A tyrosine in a loop of the target, bacterial protoporphyrinogen IX dehydrogenase [quinone], touches both helices of a 64-residue minibinder. The rest of the site includes a nonpolar stretch of helix, a lysine-bearing loop and several polar loop residues.

Target sequence: MEKTVGILYSSVDGQTLKICKEIVTHIENAGFKTELFDINDFQSSISKYSIFVIGASIRYGKHNKKVTEFIETHKNELENTNSAFFSVNLVARKPEKSHYNTNPYVIKFFNATTWQPKLIDVFAGRLDYQSYSFVDRMLIKMIMKMTNGPTKTNQPIEFTDWNRVKAFSQKILTT

Starting binder sequence: SEEERREIEAEKARLIRKLMTARMNLARAKRNGDSEERIRALAKEVDDALDELAQFLHSRPKGQ

Computed backbone of the complex, before any changes:
């Protein structure tokens, strides 16, 4: 039996895609096949995969509506196939909010759905001060200072814990 | 659309007001000598409001 991992992403700034590509690398190095899809271009059957992984980032304080719609549209397939989910959000940079049961966005998302994937995780993304308007940049910088986060604006800051991404990839392989 | 932009700016304003209210409540509790337990709970509310505002702003592309 061929084991292929399906991975679907919804990305805003490219960090969710970067995380998905690292997951692909770990899985393929372990000898398994992967298929990677942008949520806007999914044209496959979920049931063909040994596990189906959905990675989603936050836009305007919520996961993309397309992610919710995808899950509702494909609920029966997702429930009859091993499935996994991860969120990418800024709040996950804080250790006390860096797990599926402590991250407010993951908690809120699963309180609003009946889908129960076998694996749930959350990763911090990246912060690029240069990508914001002046006013928003100053507000985010103030918030980072008040929460003891980085305030240097000369290059993107990557909060992603790649060891946790590797660990999540290993859980995918044993599910 | 222009309606979406107004909704985004209204939510930003709401989150800022939520943060300011949380900060005011914490300051008042400290002035009143409220219990350490009460002060810790209010400090958490401030921290949560900061995180919520940061996450909202973080999701906005430049110029939108």
């Amino acid at each position: 039996m061929e084991k292929t991992v399906g991975i679907l992403y919804s990305s805003v700034d490219g960090q969710t895609l970067k995380i998905c590509k690292e997951i692909v690398t770990h899985i393929e190095n372990a000898g398994f096949k992967t298929e990677l899809f942008d949520i806007n271009d999914f044209q496959s059957s979920i049931s063909k995969y040994s596990i189906f992984v959905i990675g989603a980032s936050i836009r305007y304080g919520k996961h993309n509506k397309k992610v919710t719609e995808f899950i509702e549209t494909h609920k029966n397939e997702l429930e009859n196939t091993n499935s996994a989910f991860f969120s990418v959000n800024l709040v996950a940079r804080k250790p006390e909010k860096s797990h599926y049961n402590t991250n407010p966005y993951v908690i809120k998302f699963f309180n609003a759905t009946t889908w129960q994937p076998k694996l749930i995780d959350v990763f911090a993304g990246r912060l690029d001060y240069q990508s914001y308007s002046f006013v928003d940049r100053m507000l985010i910088k103030m918030i980072m200072k008040m929460t003891n986060g980085p305030t240097k604006t000369n290059q993107p800051i990557e909060f992603t814990d790649w060891n946790r991404v590797k660990a999540f990839s290993q859980k995918i392989l044993t599910t | 659309s222009e309606e979406e932009r107004r909704e985004i700016e209204a939510e930003k304003a709401r989150l800022i007001r939520k943060l300011m209210t949380a900060r005011m409540n914490l300051a008042r509790a400290k002035r009143n000598g409220d219990s350490e337990e009460r002060i810790r709970a209010l400090a958490k509310e401030v921290d949560d409001a900061l995180d919520e505002l940061a996450q909202f702003l973080h999701s906005r592309p430049k110029g939108q």

All structures and outcomes here are computed predictions, and none has been checked by experiment. The tyrosine is target Y60, and most other contacts come from the binder's second helix and C-terminal tail. Each variant carries substitutions in the binder and is compared with the template, the best design up to that point.

Consider L50→Y/A54→R, at two second-helix positions that touch target I143, with L50 also reaching M146 and T147. Predicted affinity falls sharply. Both new residues hydrogen-bond to target Y129, but the pose shifts and binder D51 loses its salt bridge to target K97. The larger side chains may not fit the original arrangement, and the arginine lies near the like charge of target R93.

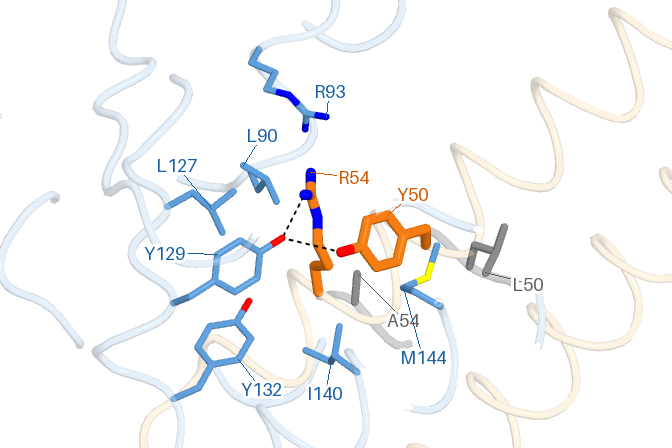
L50→Y/A54→R near target L90, R93, Y129 and M144, with old side chains gray, new ones orange and target residues blue. These views use one predicted model apiece and draw its polar contacts as dashes; the description keeps to bonds found in a majority of the models.

D47→Q/E52→Y replaces an aspartate paired with target K94 and K97 and a glutamate that grazes target Y105. The edited binder is predicted to bind less strongly. The glutamine rests on target T147 and the tyrosine on P104 and Y105, which may be too little return for two lost salt bridges.

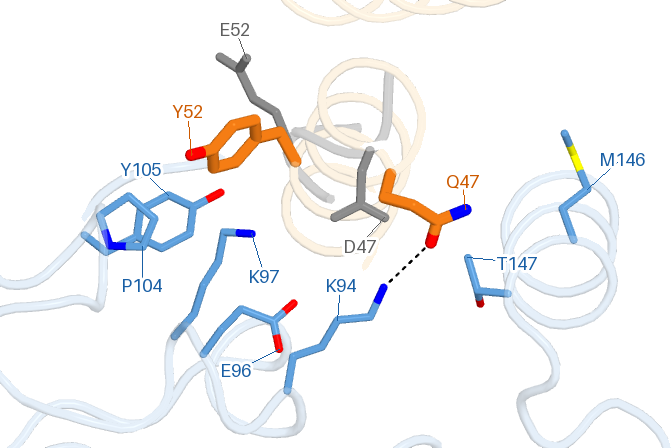
D47→Q/E52→Y with target K94, K97, P104, Y105 and T147.

In the tail, R60→Y replaces an arginine that lies against target Y60 and pairs with D136. The complex is expected to form about as readily, so the template stays. The new ring keeps the contact with target Y60, and binder E4 gains a hydrogen bond to that residue, perhaps offsetting the lost salt bridge.

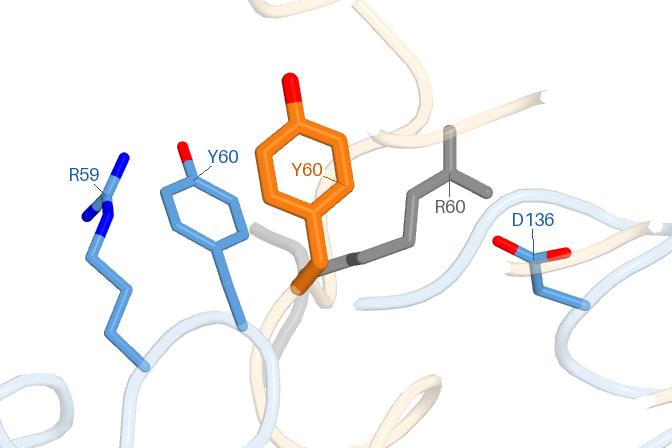
R60→Y with target R59, Y60 and D136.

E4→R/A54→I alters a first-helix residue with no stable target contact and the alanine against target I143. In the model, this mutant binds more avidly and becomes the template. The isoleucine fits among target L90, I140, I143 and M144, while the arginine only brushes target Y60. Fuller occupation of this nonpolar pocket is the likely cause, although the substitutions are not separated.

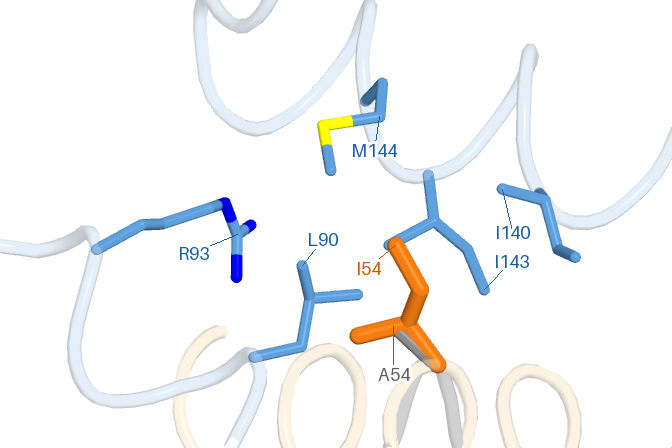
A54→I with target L90, I140, I143 and M144.

D48→T/L50→F changes an aspartate paired with target K97 and the leucine on target I143, M146 and T147. The modelled complex seems more loosely bound. The threonine finds no lasting partner, and the phenylalanine touches only I143 and M146. The ring may suit this surface less well than leucine, but the pair leaves that uncertain.

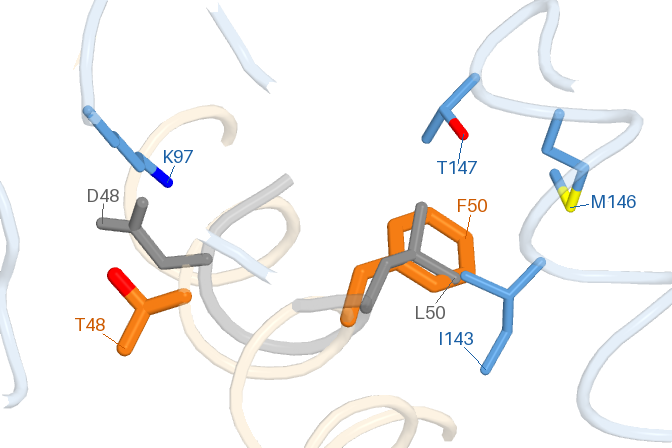
D48→T/L50→F with target K97, I143, M146 and T147.

Next is P61→R, at a tail proline resting on target S131 and Y132. Predicted affinity rises, and this variant becomes the template. The arginine keeps both contacts, extends to target V12 and forms a salt bridge with D13. The added reach may help, as may releasing the backbone from proline's constraint.

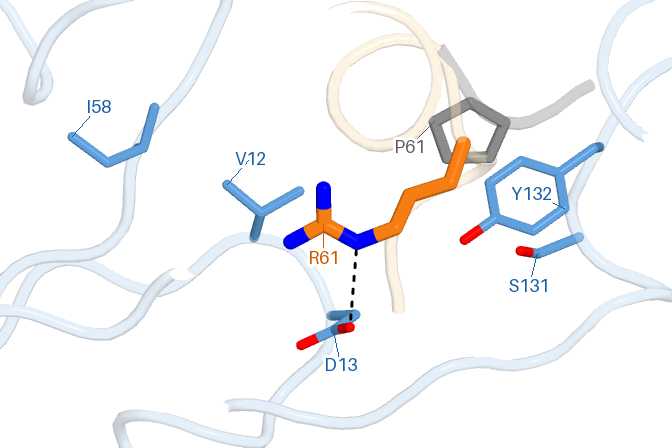
P61→R with target V12, D13, S131 and Y132.

Q55→M/F56→H/R61→L changes three binder residues. Q55 touches target I58, N89 and Y105 and hydrogen-bonds to the L90 backbone, F56 lies on target Y60, and R61 pairs with target D13. The edited binder is predicted to bind more strongly and is carried forward. The methionine contacts target I58, N89, L90, V91 and Y105, the histidine stays on Y60, and the leucine touches only Y132. A flexible nonpolar chain plausibly suits the largely hydrophobic surroundings of position 55, though no single substitution can be credited. The D13 salt bridge appears dispensable.

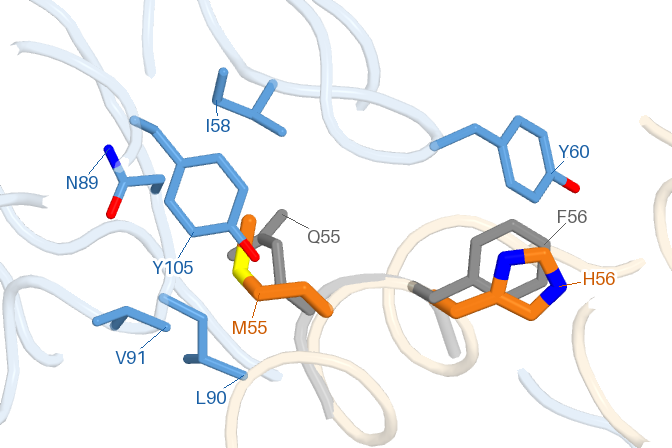
Q55→M/F56→H with target I58, Y60, N89, L90, V91 and Y105.

K62→H replaces a tail lysine that lies along target S131, Y132 and S133 and hydrogen-bonds to the backbones of Q130 and S131. The complex is expected to form less readily. The histidine moves to target D13 and R59, while binder H58 and S59 each lose a backbone hydrogen bond. The cost may lie in this wider rearrangement more than in the lysine's own contacts.

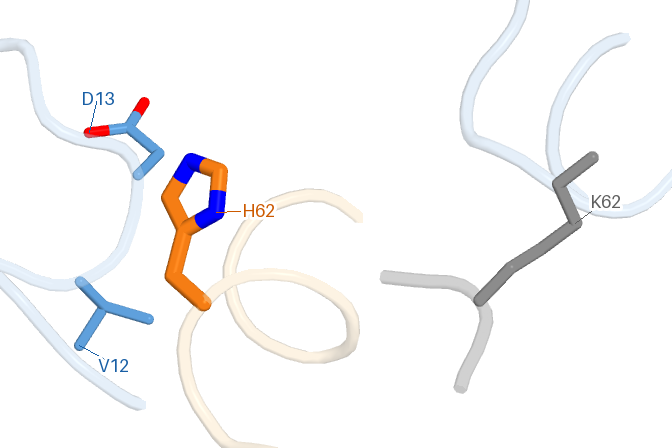
K62→H near target V12 and D13, with the old binder laid onto the new pose.

In E52→K/M55→Q/S59→V, the glutamate skims target Y105, the methionine sits between target I58, V91 and Y105, and the serine hydrogen-bonds to target R59 and Y60. By prediction, this mutant binds far less avidly. The lysine remains peripheral, the glutamine trades packing on target L90 and V91 for bonds to their backbones, and the valine turns to target V12 and D13. Since glutamine at 55 served in earlier templates, loss of the serine's hold is a plausible contributor.

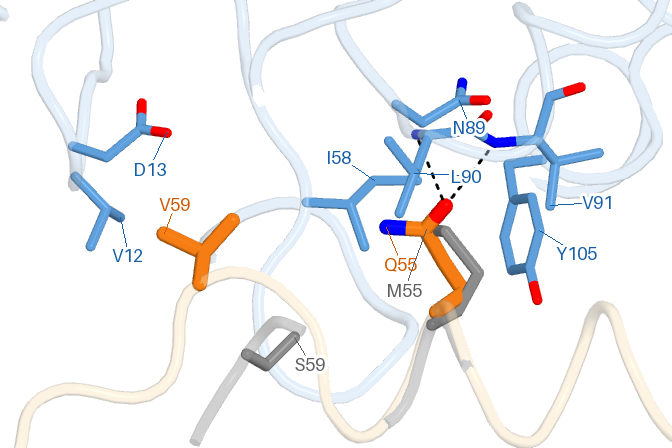
M55→Q/S59→V with target V12, D13, I58, L90, V91 and Y105.

I54→N alone replaces the isoleucine set among target L90, I140, I143 and M144. The modelled complex seems much more loosely bound. The asparagine touches only I143, and binder K62 loses several contacts. A polar amide probably leaves the pocket underfilled and is costly to bury.

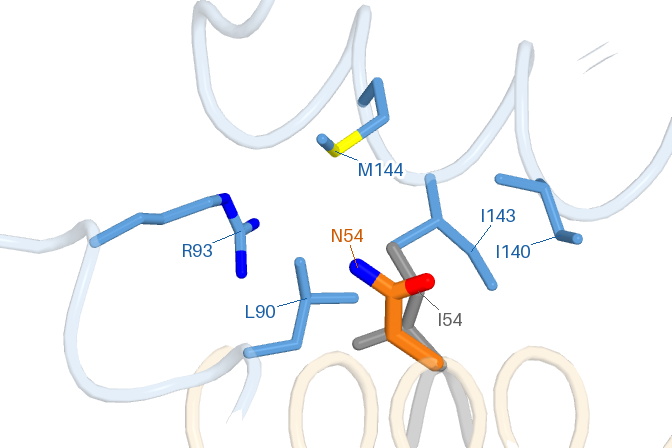
I54→N with target L90, I140, I143 and M144.

Consider D48→Q, which removes an aspartate paired with target K97. Predicted affinity is essentially unchanged, and the template is kept. The glutamine makes no persistent contact, so this salt bridge seems expendable, perhaps because binder D47 and D51 also engage K97. This points to L50→F as the likelier liability in D48→T/L50→F.

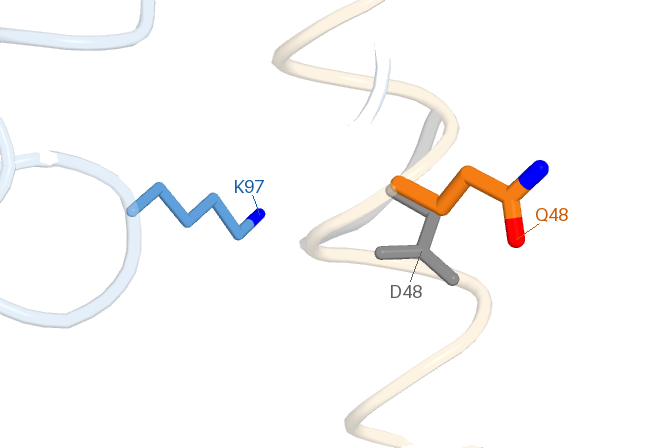
D48→Q with target K97.

R23→K alters a first-helix arginine in marginal contact with target M146. The edited binder is predicted to bind about as strongly and is not adopted. The lysine settles against M146, and either long, basic side chain seems adequate here.

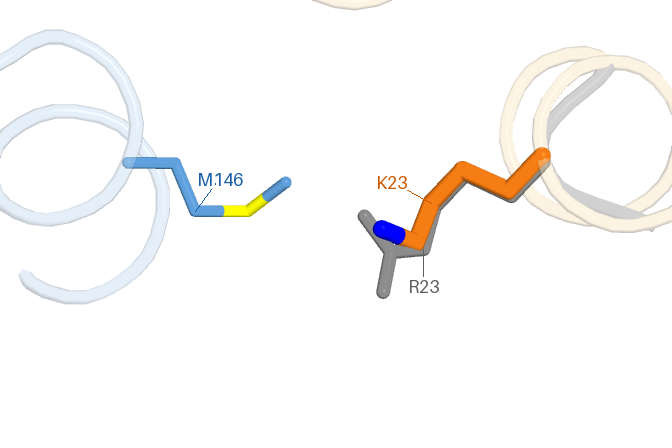
R23→K with target M146.

I8→V/K12→R/R60→P involves the binder's isoleucine on target Y60, its lysine paired with target D136, and its arginine that engages both. The complex is expected to form much less readily. The two first-helix replacements keep their partners, but the proline lies at target D13, and binder L57, H58 and S59 each lose a contact. Because tyrosine is tolerated at binder position 60, a backbone distortion by proline is a likelier explanation than the missing charge.

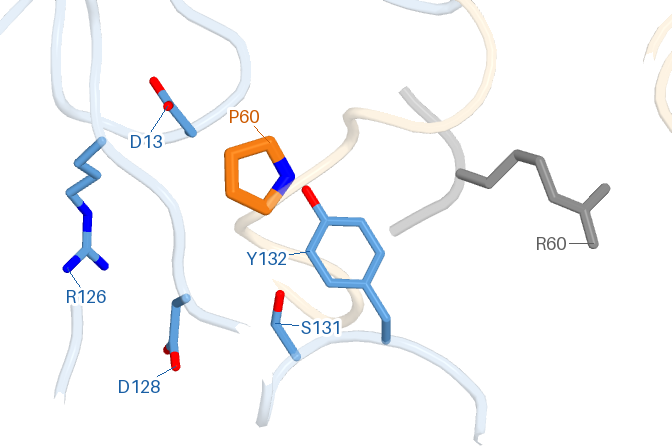
R60→P near target D13, S131 and Y132, with the old binder laid onto the new pose.

I54→F again replaces the isoleucine that contacts target L90, I140, I143 and M144. In the model, the mutant binds less avidly. The phenylalanine keeps all four partners and adds target R93 and L127, yet binder H58 loses its hydrogen bonds involving the backbone at target R126 and Y132. The ring may be too bulky, disturbing the next turn of the helix.

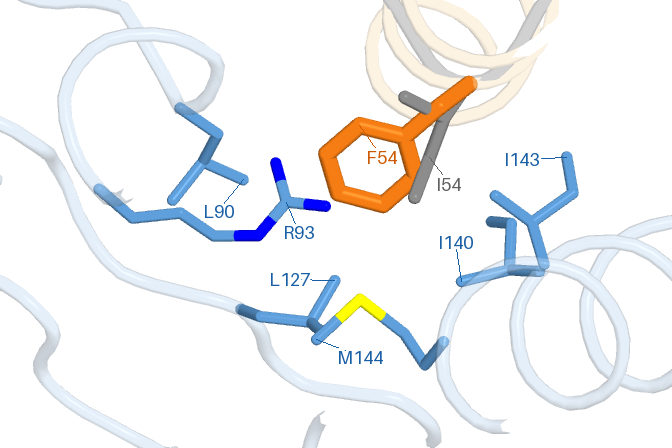
I54→F with target L90, R93, L127, I140, I143 and M144.

K12→R/M55→I/K62→Q changes the lysine paired with target D136, the methionine beside target I58 and Y105, and the lysine along target S131 to S133. The modelled complex seems about as tightly bound, leaving the template in place. The arginine preserves the salt bridge, and the isoleucine retains all the methionine's partners except N89. The glutamine only grazes target R59, which suggests that the contacts of binder K62 are not essential.

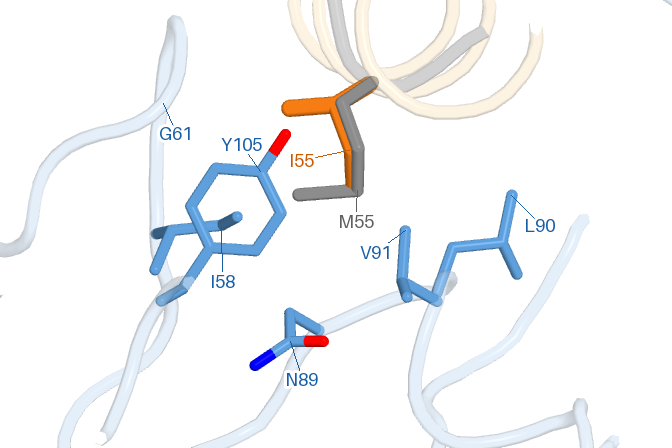
M55→I with target I58, N89, L90, V91 and Y105.

Now consider S59→Q/K62→Q, replacing the serine bonded to target R59 and Y60 and the same tail lysine. Predicted affinity drops steeply. Binder Q59 touches target Y60 without the hydrogen bonds, Q62 brushes target V12, and binder R60 no longer packs against target Y60 or D136. As K62→Q is tolerated in the preceding variant, the likelier cause is loss of the small serine that fits against the target loop.

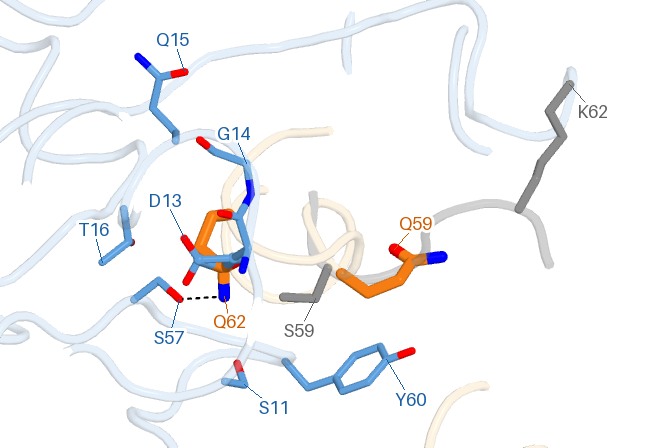
S59→Q/K62→Q near target D13, S57 and Y60, with the old binder laid onto the new pose.

L50→I/R60→K exchanges the leucine on target I143 and M146 and the arginine on target Y60 and D136. The edited binder is predicted to bind less strongly. The lysine reproduces the arginine's contacts, whereas the isoleucine trades I143 for T147, and binder K62 loses much of its hold. The changed branching at position 50 may matter, but the contacts do not settle the cause.

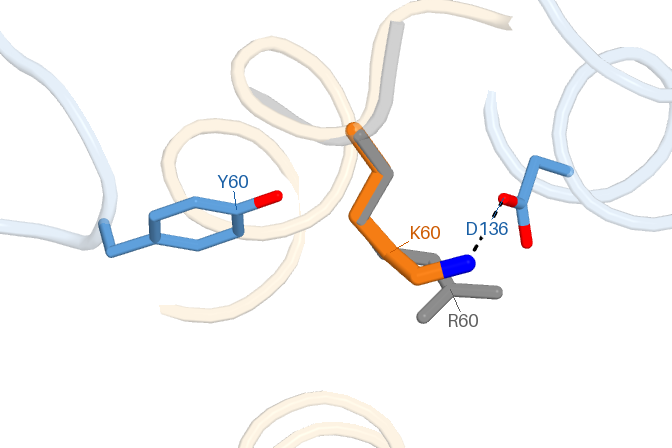
R60→K with target Y60 and D136.

D47→V/L61→I replaces the aspartate paired with target K94 and K97 and the leucine on target Y132. The complex is expected to form less readily. The valine scarcely reaches K94, and the isoleucine shifts to target D13. As with D47→Q, the lost charge pairing is a plausible cause, though a second substitution again clouds the comparison.

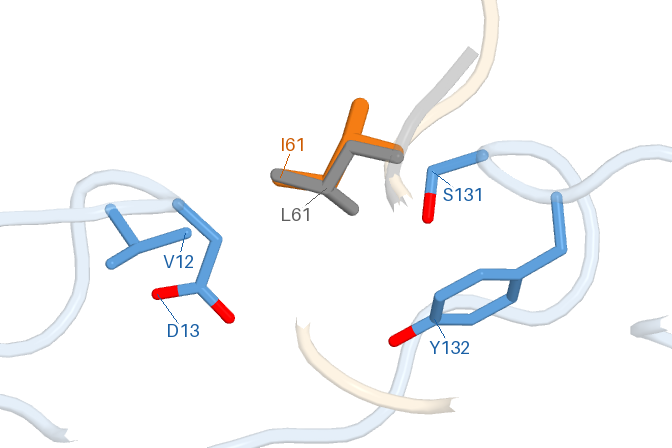
L61→I with target V12, D13, S131 and Y132.

The best design overall carries E4→R/A54→I/Q55→M/F56→H/P61→L and is predicted to bind far more strongly than the starting binder, with a confidently modelled interface.

Final binder sequence: SEERRREIEAEKARLIRKLMTARMNLARAKRNGDSEERIRALAKEVDDALDELIMHLHSRLKGQ

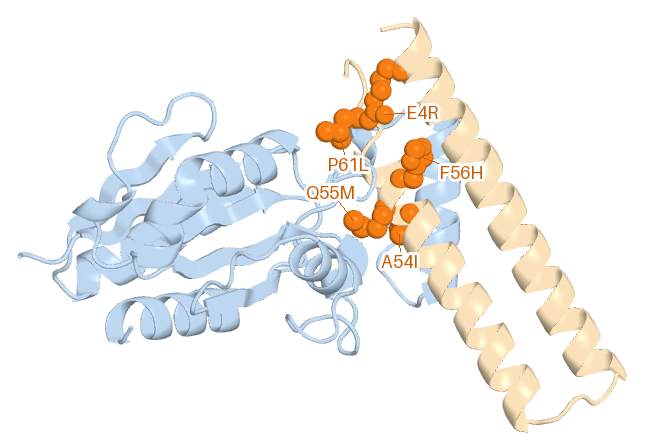
The whole final complex, with the target pale blue, the binder pale orange and side chains that differ from the start as orange spheres.

The predictions favor a nonpolar core on the binder's second helix. The clearest requirement is at position 54, where isoleucine suits the pocket formed by target L90, I140, I143 and M144 better than polar asparagine or bulky phenylalanine. Methionine or isoleucine serves at 55, against target I58, V91 and Y105, and leucine appears preferable at 50. Binder L53, L57 and H58 also contact the target but are never varied.

Around this core, the predictions favor acidic residues facing target K94 and K97, with binder D47 apparently more important than D48, and a small serine at 59 against target R59 and Y60. In the tail, arginine or tyrosine is acceptable at 60, and arginine or leucine at 61. Arginine at 54, larger residues at 59 and proline at 60 are best avoided, although that evidence comes from combined substitutions. Histidine at 62 is disfavored on its own, and added contacts are generally a poor trade when the end of the second helix loses its hydrogen bonds to the target.